The target is the membrane-bound inhibitor of C-type lysozyme from Devosia, and the sequence shown may be one domain of it. The binder is an antibody Fv, made of a heavy-chain and a light-chain variable domain, and each chain is numbered sequentially from its first residue.

Target sequence: MNARFAGPALLAFCLAPCAAFADSGQVELTTAGEFQQTKVTYDCGDNGSLDVSYVNADPNFLAVVPVSGETQPLVFASVLSGSGVRYAAGKYVWWSTGNTANLYDTTQDDNAPALLSCTQK

Starting design: VH: QVQLKQSGPGLVAPSQSLSITCTVSGFSITNSDFSWVRQPPGKGLEWLGVIFEESLTLYNSALKSRLTISKDNSKSQVFLKMNSLQSEDTARYYCASSPEFSDYLQYWGQGTSVTVSA VL: DVLMTQSPLSLPVSLGDQASISCRSSQSLLHHNNRYVLEWYLQKPGQSPKLLIYKASNRFSGVPNRFSGSGSGTDFTLKISRVEAEDLGVYYCFQTFDSHHTFGGGTKLEIK

This is the structural model for those sequences.
């Protein structure tokens, strides 16, 4: 009957190690101008509705985009674009032009179709 | 040092195709976007399309079915092809560049005068 | 498509005058990152267009400071504080907000 004494003492001894919990962190962005956070809802056709959050903290411009197969929305950072606005996260590019936005996988061929083709509601 | 040199036909019969080549010197085209713009005689500028560094393209929505923009990085060349020309397509055709990830048209070719006549 | 309307069509001036050219878009040109995708170009007679202003208000390198761009939303203005002979020609606004890029109709700056 040694497990009774060792079991409770081990739990009390460990005091719930933080490794058993998901961690969270915060990033503070200082902005030169007005901070803005705007949610935009997209119609992505057969892929349904998509909510994208845009964060403007000049000089930092982010898009928070749910991506299929990712457990959390990805944070995309703005990059140079010759048309509209592009945001990148890992292998993905979120490209907004006018009222449309597309998700691309940059590991695909240059002419591969977008993973998502969306229109702002 | 930077030059966008255009070549192509000056006279085209109706219903035929136009092909213009823009040859680039002074920088590498692999990191640049290229636009095509036309100007009918005595009229304003009309954007035709763009090819991005990664070879994706956007086209003027009214002309899309007749336009193809392509490039050859190894030859430093950008191409415009336009099908089914009519008299309304008579114009000076320009190539223009947004070099080194710039999002504006800094360098322009000299233009190619194209006349469509029966 | 985004329609770009310029006014006036023709702007006669005397040298040394201030000039103001208007460009209006059919929808806001403000992207989600608070940037306006609007440019101004000058085409002198017999020449290719030349960039003056990008992102609505930024002067391109080498452009004299007598040129200034302003505006927001749908209404944009190019101002020339003191017109010189080299400024004569046709001015175009240009948007790259939409996937179909469009020029304005042009404003001809000419001597009275």
């Amino acid at each position: 009957m040694n497990a009774r004494f060792a079991g409770p003492a081990l739990l009390a001894f460990c005091l719930a190690p933080c490794a058993a919990f998901a961690d969270s962190g915060q990033v503070e962005l200082t902005t030169a101008g007005e901070f803005q956070q705007t949610k935009v809802t997209y119609d992505c056709g057969d892929n349904g509705s998509l909510d994208v959050s845009y964060v403007n903290a000049d000089p930092n411009f982010l898009a928070v985009v749910p991506v299929s197969g990712e457990t959390q929305p990805l944070v995309f950072a703005s990059v140079l674009s010759g048309s509209g606005v592009r945001y990148a996260a890992g292998k993905y590019v979120w490209w907004s032009t006018g009222n449309t936005a597309n998700l691309y996988d940059t590991t695909q061929d240059d002419n591969a179709p977008a993973l998502l083709s969306c229109t702002q509601k | 040092q930077v030059q966008l040199k255009q070549s192509g036909p000056g006279l085209v019969a109706p219903s035929q195709s136009l092909s213009i080549t823009c040859t680039v010197s002074g920088f590498s085209i692999t990191n640049s976007d290229f636009s095509w713009v036309r100007q009918p005689p005595g009229k304003g500028l009309e954007w035709l399309g763009v090819i991005f560094e990664e070879s994706l393209t956007l086209y003027n929505s009214a002309l899309k079915s007749r336009l193809t923009i392509s490039k050859d990085n190894s030859k430093s060349q950008v191409f415009l092809k336009m099908n089914s020309l009519q008299s309304e397509d008579t114009a000076r055709y320009y190539c223009a560049s947004s070099p080194e990830f710039s999002d504006y048209l800094q360098y322009w070719g000299q233009g190619t005068s194209v006349t469509v006549s029966a | 498509d985004v329609l770009m309307t310029q006014s006036p069509l023709s702007l006669p001036v005397s040298l040394g005058d201030q000039a103001s050219i208007s460009c209006r878009s059919s929808q806001s040109l403000l992207h989600h990152n608070n940037r306006y995708v609007l440019e101004w170009y000058l085409q002198k007679p017999g020449q290719s267009p030349k960039l003056l202003i990008y992102k609505a208000s930024n002067r391109f390198s080498g452009v004299p400071n007598r040129f200034s761009g302003s505006g927001s939303g749908t209404d944009f203005t190019l101002k020339i504080s003191r017109v010189e002979a080299e400024d004569l020609g046709v001015y175009y606004c240009f948007q790259t907000f939409d996937s179909h890029h469009t020029f304005g109709g042009g404003t001809k700056l000419e001597i009275k």

Every structure, contact and binding effect described here is a computer prediction; none has been measured in a laboratory.

Q: The starting design serves as the first template. Is binding to the target preserved, improved or reduced following heavy-chain Tyr104→Val, in CDR-H3?

A: Preserved, according to the prediction; the template stays as it is. Heavy-chain Tyr104 makes no steady contact with the target, and neither does the Val that replaces it. The one new contact is elsewhere, where the backbone of light-chain Asp98 hydrogen-bonds to target Ser83. Swapping a large aromatic side chain for a small one probably matters little here because neither touches the target.

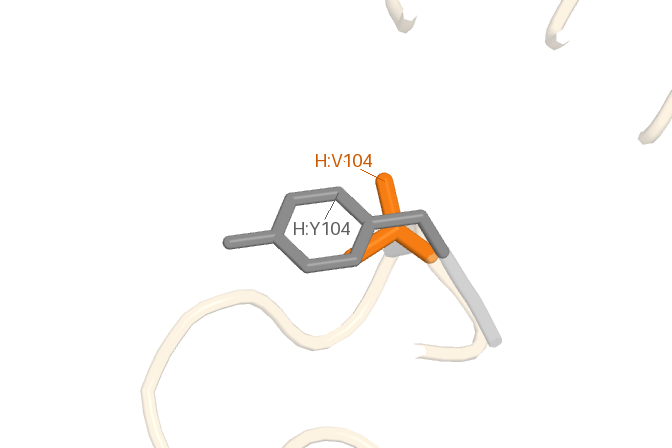
Close-up of heavy-chain Tyr104→Val, with the old side chain in gray and the new one in orange; no target residue is close enough to be drawn. Each close-up shows one of several predicted models, with close polar atoms joined by dashes; the text counts only contacts that most of the models share.

Q: Does the variant with heavy-chain Asp33→Glu (CDR-H1) and light-chain Phe97→Trp (CDR-L3) bind the target less well than the template?

A: No, it is predicted to bind just as well, and the template is unchanged. Heavy-chain Asp33 only comes near target Gly82, whereas Glu33 hydrogen-bonds to the backbone of Gly82 and forms a salt bridge with target Arg86. Heavy-chain Glu53 gains a salt bridge with Arg86 too, while heavy-chain Phe52 no longer packs against Gly82. Light-chain Trp97 keeps what Phe97 had: a backbone-to-backbone hydrogen bond with target Gly98 and packing on that residue. The extra acid suits the positive charge of Arg86, yet the design as a whole shows no gain, perhaps because the template already pairs Arg86 with heavy-chain Glu54.

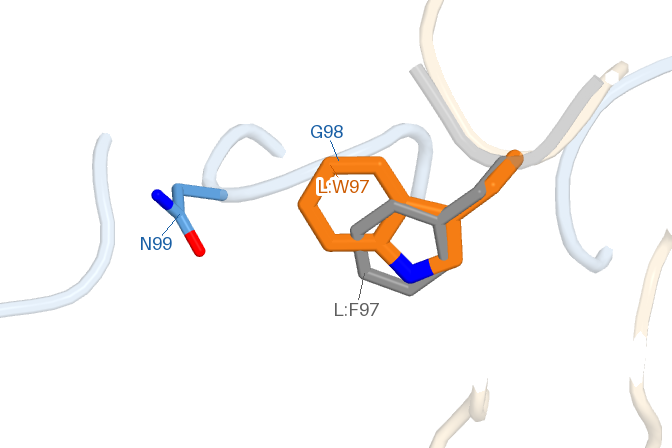
Close-up of light-chain Phe97→Trp, with target Gly98 and Asn99 drawn.

Q: Predict the outcome of light-chain Phe97→Trp and Asp98→Asn, neighbors in CDR-L3, on complex formation with the target.

A: Complex formation is predicted to be essentially unaffected, so the template carries on. Trp97 again reproduces the contacts of Phe97 with target Gly98. Asp98 lies close to target Ser83, Thr97 and Gly98 without a firm contact; in Asn98, the backbone hydrogen-bonds to Ser83. That bond belongs to the backbone, so it says little about the merits of the Asn side chain, and by itself it brings no visible benefit.

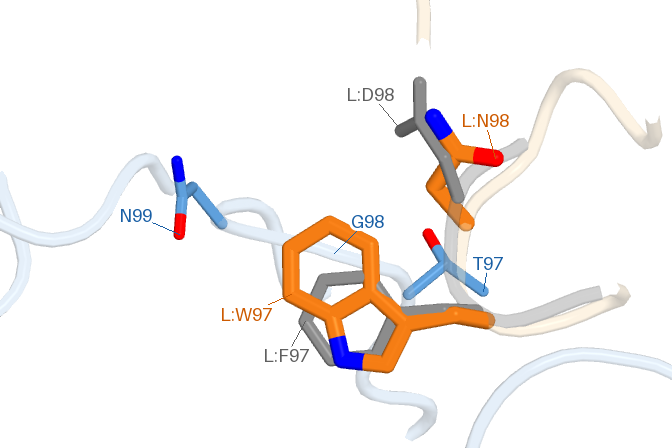
Close-up of light-chain Phe97→Trp and Asp98→Asn, with target Thr97, Gly98 and Asn99 drawn.

Q: Do light-chain Asn33→Ile (CDR-L1) and Phe97→Trp (CDR-L3) together strengthen or weaken the complex with the target?

A: They weaken it, by a large margin in the prediction, and the template stays. In the template, light-chain Asn33 packs against target Phe61, and Phe97 holds Gly98. With both mutations the modelling does not settle on a trustworthy binding arrangement, so no new contacts can be read. The pair alone cannot say which mutation does the harm, though Phe97→Trp is harmless in the two pairs already seen.

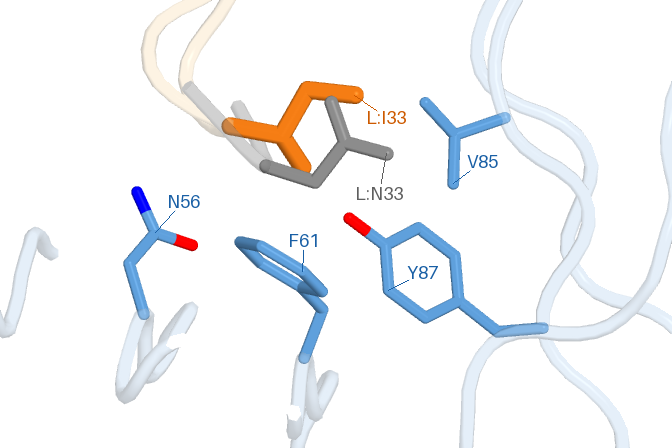
Close-up of light-chain Asn33→Ile, with target Asn56, Phe61, Val85 and Tyr87 drawn.

Q: Is binding to the target preserved, improved or reduced following light-chain Asn33→Ile on its own?

A: Reduced, plainly, in the prediction; the template is kept. Once more the predicted complex is too uncertain for its contacts to be read, and the packing of Asn33 on target Phe61 cannot be confirmed for Ile33. This design isolates the mutation, so the loss belongs to Asn33→Ile. A likely reason is the exchange of a polar side chain for a purely hydrophobic, branched one.

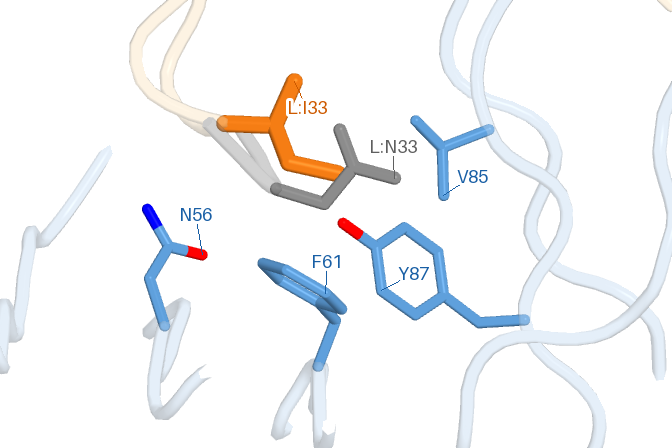
Close-up of light-chain Asn33→Ile as a single mutation, with target Asn56, Phe61, Val85 and Tyr87 drawn.

Q: Does the variant with light-chain His31→Arg (CDR-L1) and Asp98→Asn (CDR-L3) bind the target less well than the template?

A: Yes, far less well in the prediction, and the template does not change. Light-chain His31 packs on target Gly84 and Val85, while Asp98 sits near Ser83, Thr97 and Gly98. With Arg31 and Asn98 in place, no reliable arrangement of the complex emerges. Arg is longer than His and carries a full positive charge, which may fit poorly beside Gly84 and Val85, but the pair does not separate its effect from that of Asn98.

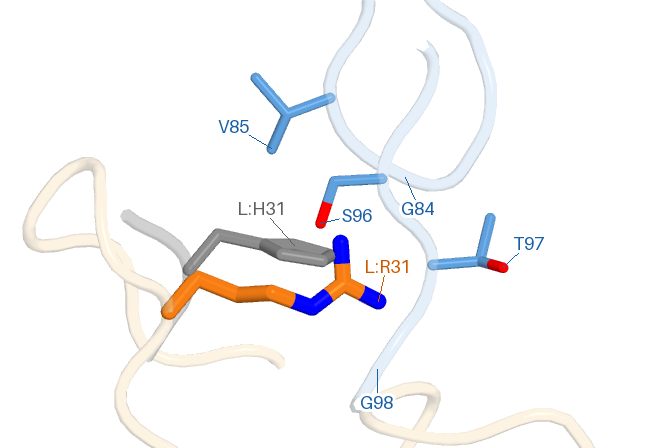
Close-up of light-chain His31→Arg, with target Gly84, Val85, Ser96, Thr97 and Gly98 drawn.

Q: Predict the outcome of heavy-chain Leu56→Lys and Leu58→His, both in CDR-H2, on complex formation with the target.

A: Complex formation is predicted to be favored, plainly so, and this design becomes the new template. Heavy-chain Leu56 packs on target Trp95; Lys56 instead packs on target Tyr104 and hydrogen-bonds to the backbone of Asp110. Leu58 merely approaches target Ser83, whereas His58 hydrogen-bonds to Ser83 and takes up packing on Trp95. Two greasy side chains give way to two that can both pack and hydrogen-bond, which probably suits this mix of aromatic and polar target residues. How the gain divides between them is unknown.

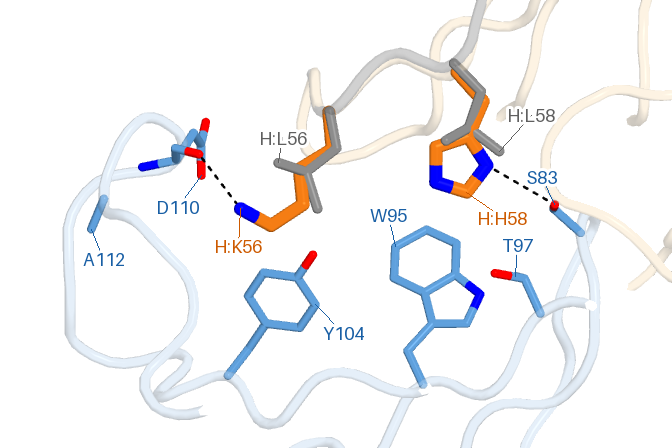
Close-up of heavy-chain Leu56→Lys and Leu58→His, with target Ser83, Trp95, Thr97, Tyr104, Asp110 and Ala112 drawn.

Q: With heavy-chain Lys56 and His58 now in the template, do light-chain Phe97→Leu and Ser99→Arg, both in CDR-L3, strengthen or weaken the complex with the target?

A: They are predicted to weaken it, plainly, and the template holds. Leu97 keeps the backbone bonding and packing at target Gly98, and Arg99 gains a hydrogen bond to, and packing on, target Thr100, where Ser99 only comes near Ser83 and Thr97. But the binder shifts on the target. Heavy-chain His58 loses both its hydrogen bond to Ser83 and its packing on Trp95, and heavy-chain Phe52 leaves Gly82. In partial exchange, heavy-chain Glu54 packs on Trp95 and Phe101 on Ser81 and Gly82. The new contacts of the large, charged Arg probably do not repay those losses.

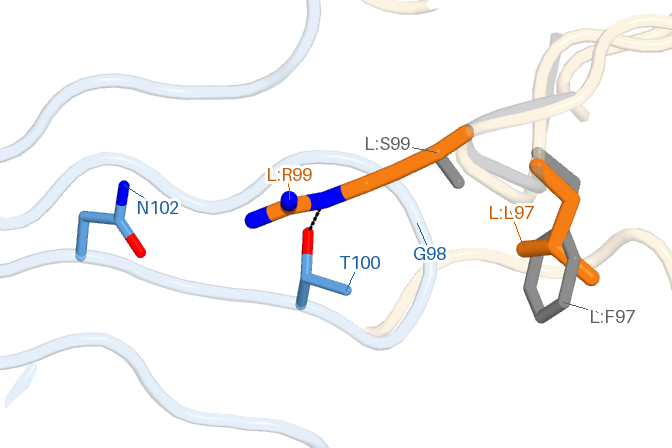
Close-up of light-chain Phe97→Leu and Ser99→Arg, the old binder laid onto the new pose, with target Gly98, Thr100 and Asn102 drawn.

Q: Is binding to the target preserved, improved or reduced following heavy-chain Ser102→Lys (CDR-H3) and light-chain Asp98→Asn (CDR-L3)?

A: Reduced, plainly, by the prediction; the template remains. Heavy-chain residue 102 lies at the edge of contact with target Leu80 whether it is Ser or Lys. The backbone of light-chain Asn98 gains a hydrogen bond to target Ser83. Nothing in these contacts explains the loss. One possibility is that a charged Lys is unwelcome near hydrophobic Leu80, but the two mutations are not separated.

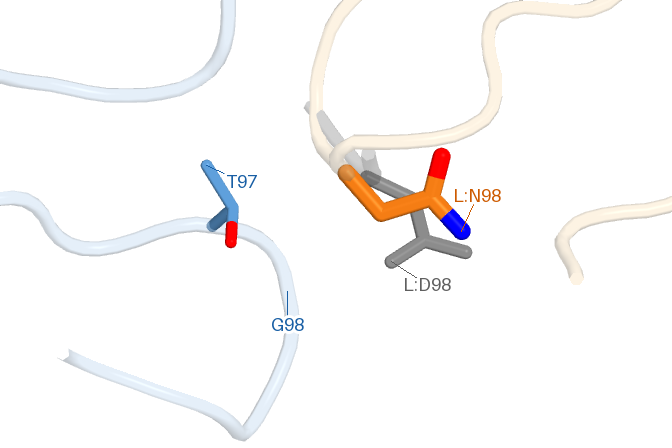
Close-up of light-chain Asp98→Asn, with target Thr97 and Gly98 drawn.

Q: Does the variant with heavy-chain Lys56→Leu (CDR-H2) and light-chain Asn33→Gln (CDR-L1) bind the target less well than the template?

A: Yes, it is predicted to bind plainly less well, and the template is retained. Returning heavy-chain position 56 to Leu restores packing on target Trp95 but gives up the Lys contacts with Tyr104 and Asp110. Light-chain Gln33 keeps the packing of Asn33 on target Phe61 and Val85 and adds a hydrogen bond to Tyr87. The binder also shifts: heavy-chain His58 loses Ser83 and Trp95, and Phe52 loses Gly82, while heavy-chain Asp33 hydrogen-bonds to Ser83 and Phe101 packs on Ser81 and Gly82. The lost His58 contacts probably contribute, though which mutation triggers the shift is unclear.

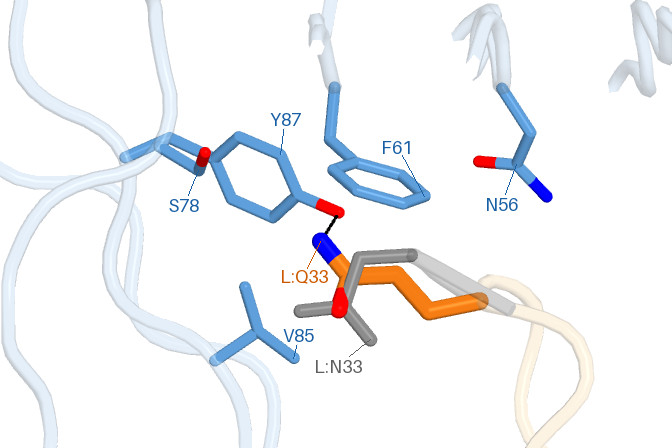
Close-up of light-chain Asn33→Gln, with target Asn56, Phe61, Ser78, Val85 and Tyr87 drawn.

Q: Predict the outcome of light-chain Phe97→Trp, now alone and on the current template, on complex formation with the target.

A: Complex formation is predicted to be favored, plainly, and this design becomes the template. The listed contacts are the same before and after: a backbone-to-backbone hydrogen bond with target Gly98, and packing on it. They therefore do not explain the gain, although the larger aromatic surface of Trp may help. The same mutation brings no gain in two pairs built on the starting design, so its benefit may depend on what surrounds it.

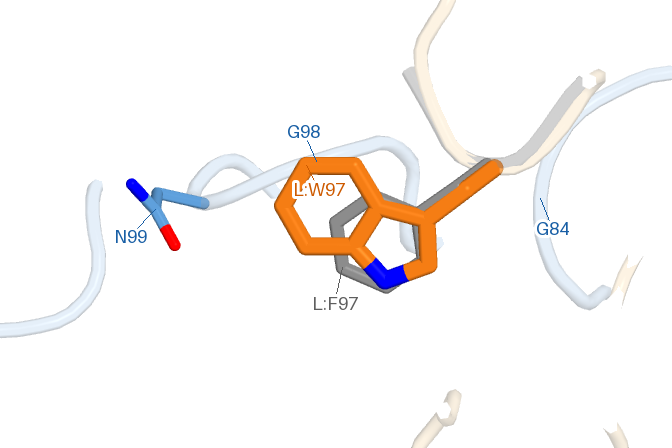
Close-up of light-chain Phe97→Trp on its own, with target Gly84, Gly98 and Asn99 drawn.

Q: Do light-chain Asp98→Gly and Ser99→Ala, beside the new Trp97 in CDR-L3, strengthen or weaken the complex with the target?

A: The prediction is that they weaken it, plainly, so the template stands. Gly98 has a backbone hydrogen bond to target Ser83, so removing the side chain does not prevent that contact. Ser99 packs on target Thr97, while the smaller Ala99 only comes near Thr97 and Ser83. That lost packing may be part of the cost; added flexibility from Gly may be another, and the pair cannot tell them apart.

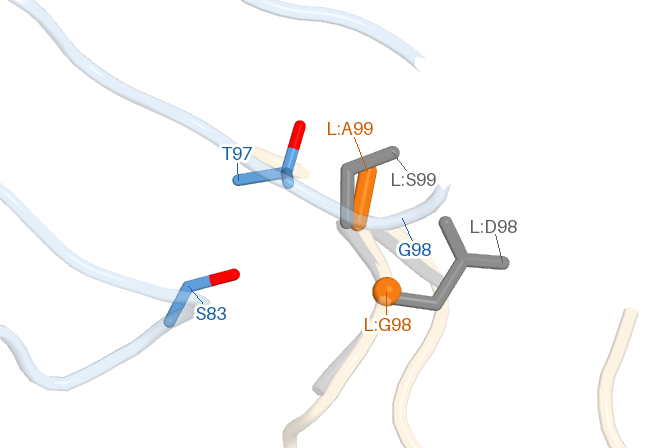
Close-up of light-chain Asp98→Gly and Ser99→Ala, with target Ser83, Thr97 and Gly98 drawn.

Q: Is binding to the target preserved, improved or reduced following heavy-chain His58→Ile (CDR-H2) and light-chain Ser99→Gln (CDR-L3)?

A: Reduced, again plainly, in the prediction, and the template is unchanged. Heavy-chain His58 hydrogen-bonds to target Ser83 and packs on Trp95; Ile58 has no steady contact at all. Light-chain Gln99 keeps the packing of Ser99 on target Thr97 and adds a hydrogen bond to it. The likelier source of the loss is position 58, since Ile cannot hydrogen-bond through its side chain, but the pairing leaves some doubt.

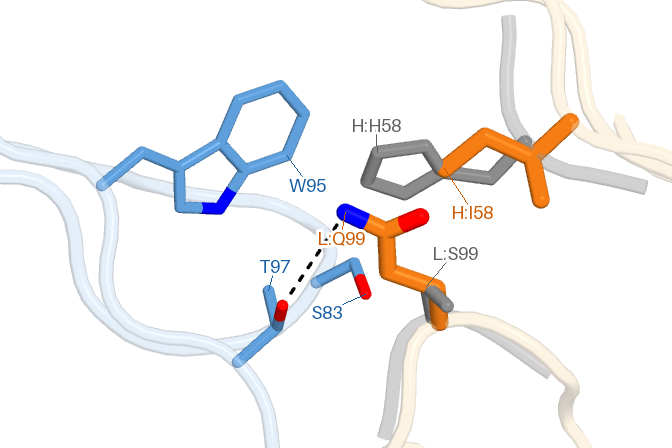
Close-up of light-chain Ser99→Gln and heavy-chain His58→Ile, with target Ser83, Trp95 and Thr97 drawn.

Q: Does the variant with heavy-chain Val50→Ile (CDR-H2) and light-chain Asn33→Leu (CDR-L1) bind the target less well than the template?

A: Yes, far less well as modelled, and the template stays put. Heavy-chain Val50 only approaches target Ser83, and Ile50 has no steady contact. Light-chain Leu33 still packs on target Phe61 and Val85, as Asn33 does. Nearby, however, light-chain His31 stops packing on Gly84 and His32 loses its hydrogen bond to target Tyr42. A hydrophobic residue at light-chain position 33 may disturb this polar loop, as Ile33 also does badly, but Val50→Ile could share the blame.

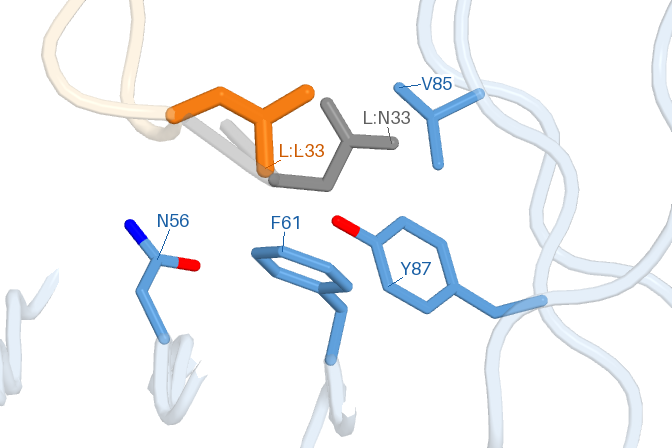
Close-up of light-chain Asn33→Leu, with target Asn56, Phe61, Val85 and Tyr87 drawn.

Q: Predict the outcome of heavy-chain Glu54→Asp (CDR-H2) and light-chain His31→Thr (CDR-L1) on complex formation with the target.

A: Complex formation is predicted to be favored, plainly, and the design becomes the template. Heavy-chain Glu54 has a salt bridge with target Arg86; the shorter Asp54 only comes near Arg86, Trp95 and Asp110, and neighboring Glu53 takes over the salt bridge. Light-chain His31 packs on target Gly84, Val85, Ser96 and Thr97 and hydrogen-bonds to the backbone of Ser96, while Thr31 keeps only Gly84 and Val85. Heavy-chain Lys56 also loses its bond to Asp110, and light-chain Ser99 its packing on Thr97. With fewer contacts listed, the gain is not explained by them, though Arg86 still has an acidic partner.

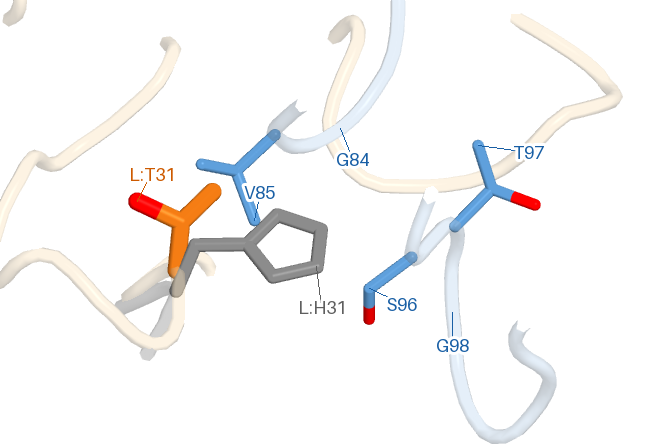
Close-up of light-chain His31→Thr, with target Gly84, Val85, Ser96, Thr97 and Gly98 drawn.

Q: Do heavy-chain His58→Leu (CDR-H2) and light-chain Asp98→Gly (CDR-L3) strengthen or weaken the complex with the target?

A: They weaken it, by a large margin in the prediction, and the template is not replaced. Heavy-chain His58 gives up its hydrogen bond to target Ser83 and its packing on Trp95, and Leu58 only comes near Ser83. Light-chain position 98 keeps its backbone hydrogen bond to Ser83 as Gly. The loss of the polar, aromatic His is the more visible change, but Gly98 may contribute.

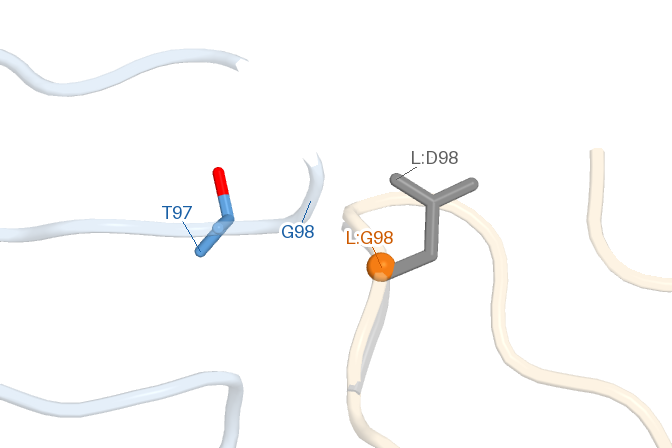
Close-up of light-chain Asp98→Gly, with target Thr97 and Gly98 drawn.

The best design overall is therefore the one carrying heavy-chain Glu54→Asp, Leu56→Lys and Leu58→His with light-chain His31→Thr and Phe97→Trp. It is predicted to be far better than the starting design.

Final design: VH: QVQLKQSGPGLVAPSQSLSITCTVSGFSITNSDFSWVRQPPGKGLEWLGVIFEDSKTHYNSALKSRLTISKDNSKSQVFLKMNSLQSEDTARYYCASSPEFSDYLQYWGQGTSVTVSA VL: DVLMTQSPLSLPVSLGDQASISCRSSQSLLTHNNRYVLEWYLQKPGQSPKLLIYKASNRFSGVPNRFSGSGSGTDFTLKISRVEAEDLGVYYCFQTWDSHHTFGGGTKLEIK

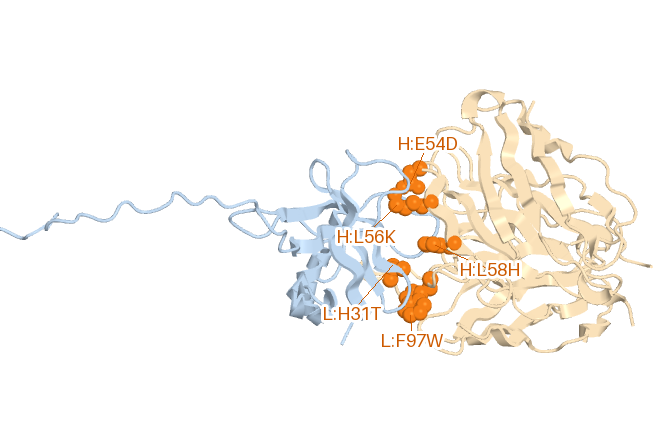
The whole final complex, with the target in pale blue, the binder in pale orange, and the side chains that differ from the starting design as orange spheres.

Q: What does this target want from a binder?

A: The predictions favor a heavy chain that offers an acid to target Arg86, a role Glu53 fills in the final design, and a His at position 58 that hydrogen-bonds to Ser83 and packs on Trp95. Ile and Leu at 58 both accompany losses, though always alongside another mutation. Lys56 packs on Tyr104; its benefit is never separated from that of His58. Phe52 and Phe101 add hydrophobic packing on Gly82, Ser83, Trp95 and Leu80, but neither is varied.

On the light chain, the predictions favor keeping Asn33, which lies against Phe61 and Val85. Ile is harmful there on its own, and Leu and Gln both appear in weaker pairs. Trp97 beside Gly98 is favored on the improved template, though not clearly on the original. At position 31, a small polar Thr is in the best design, while the long, charged Arg appears in a much weaker one. His32 and Asn34, never varied, supply hydrogen bonds to Tyr42, Gln36 and Asn56.

Changes at light-chain positions 98 and 99 bring no gain in any pair tried, even when they add a hydrogen bond. The predictions thus advise against judging a mutation by its new contacts alone: a shift that costs His58 its place accompanies weaker predicted binding both times it occurs.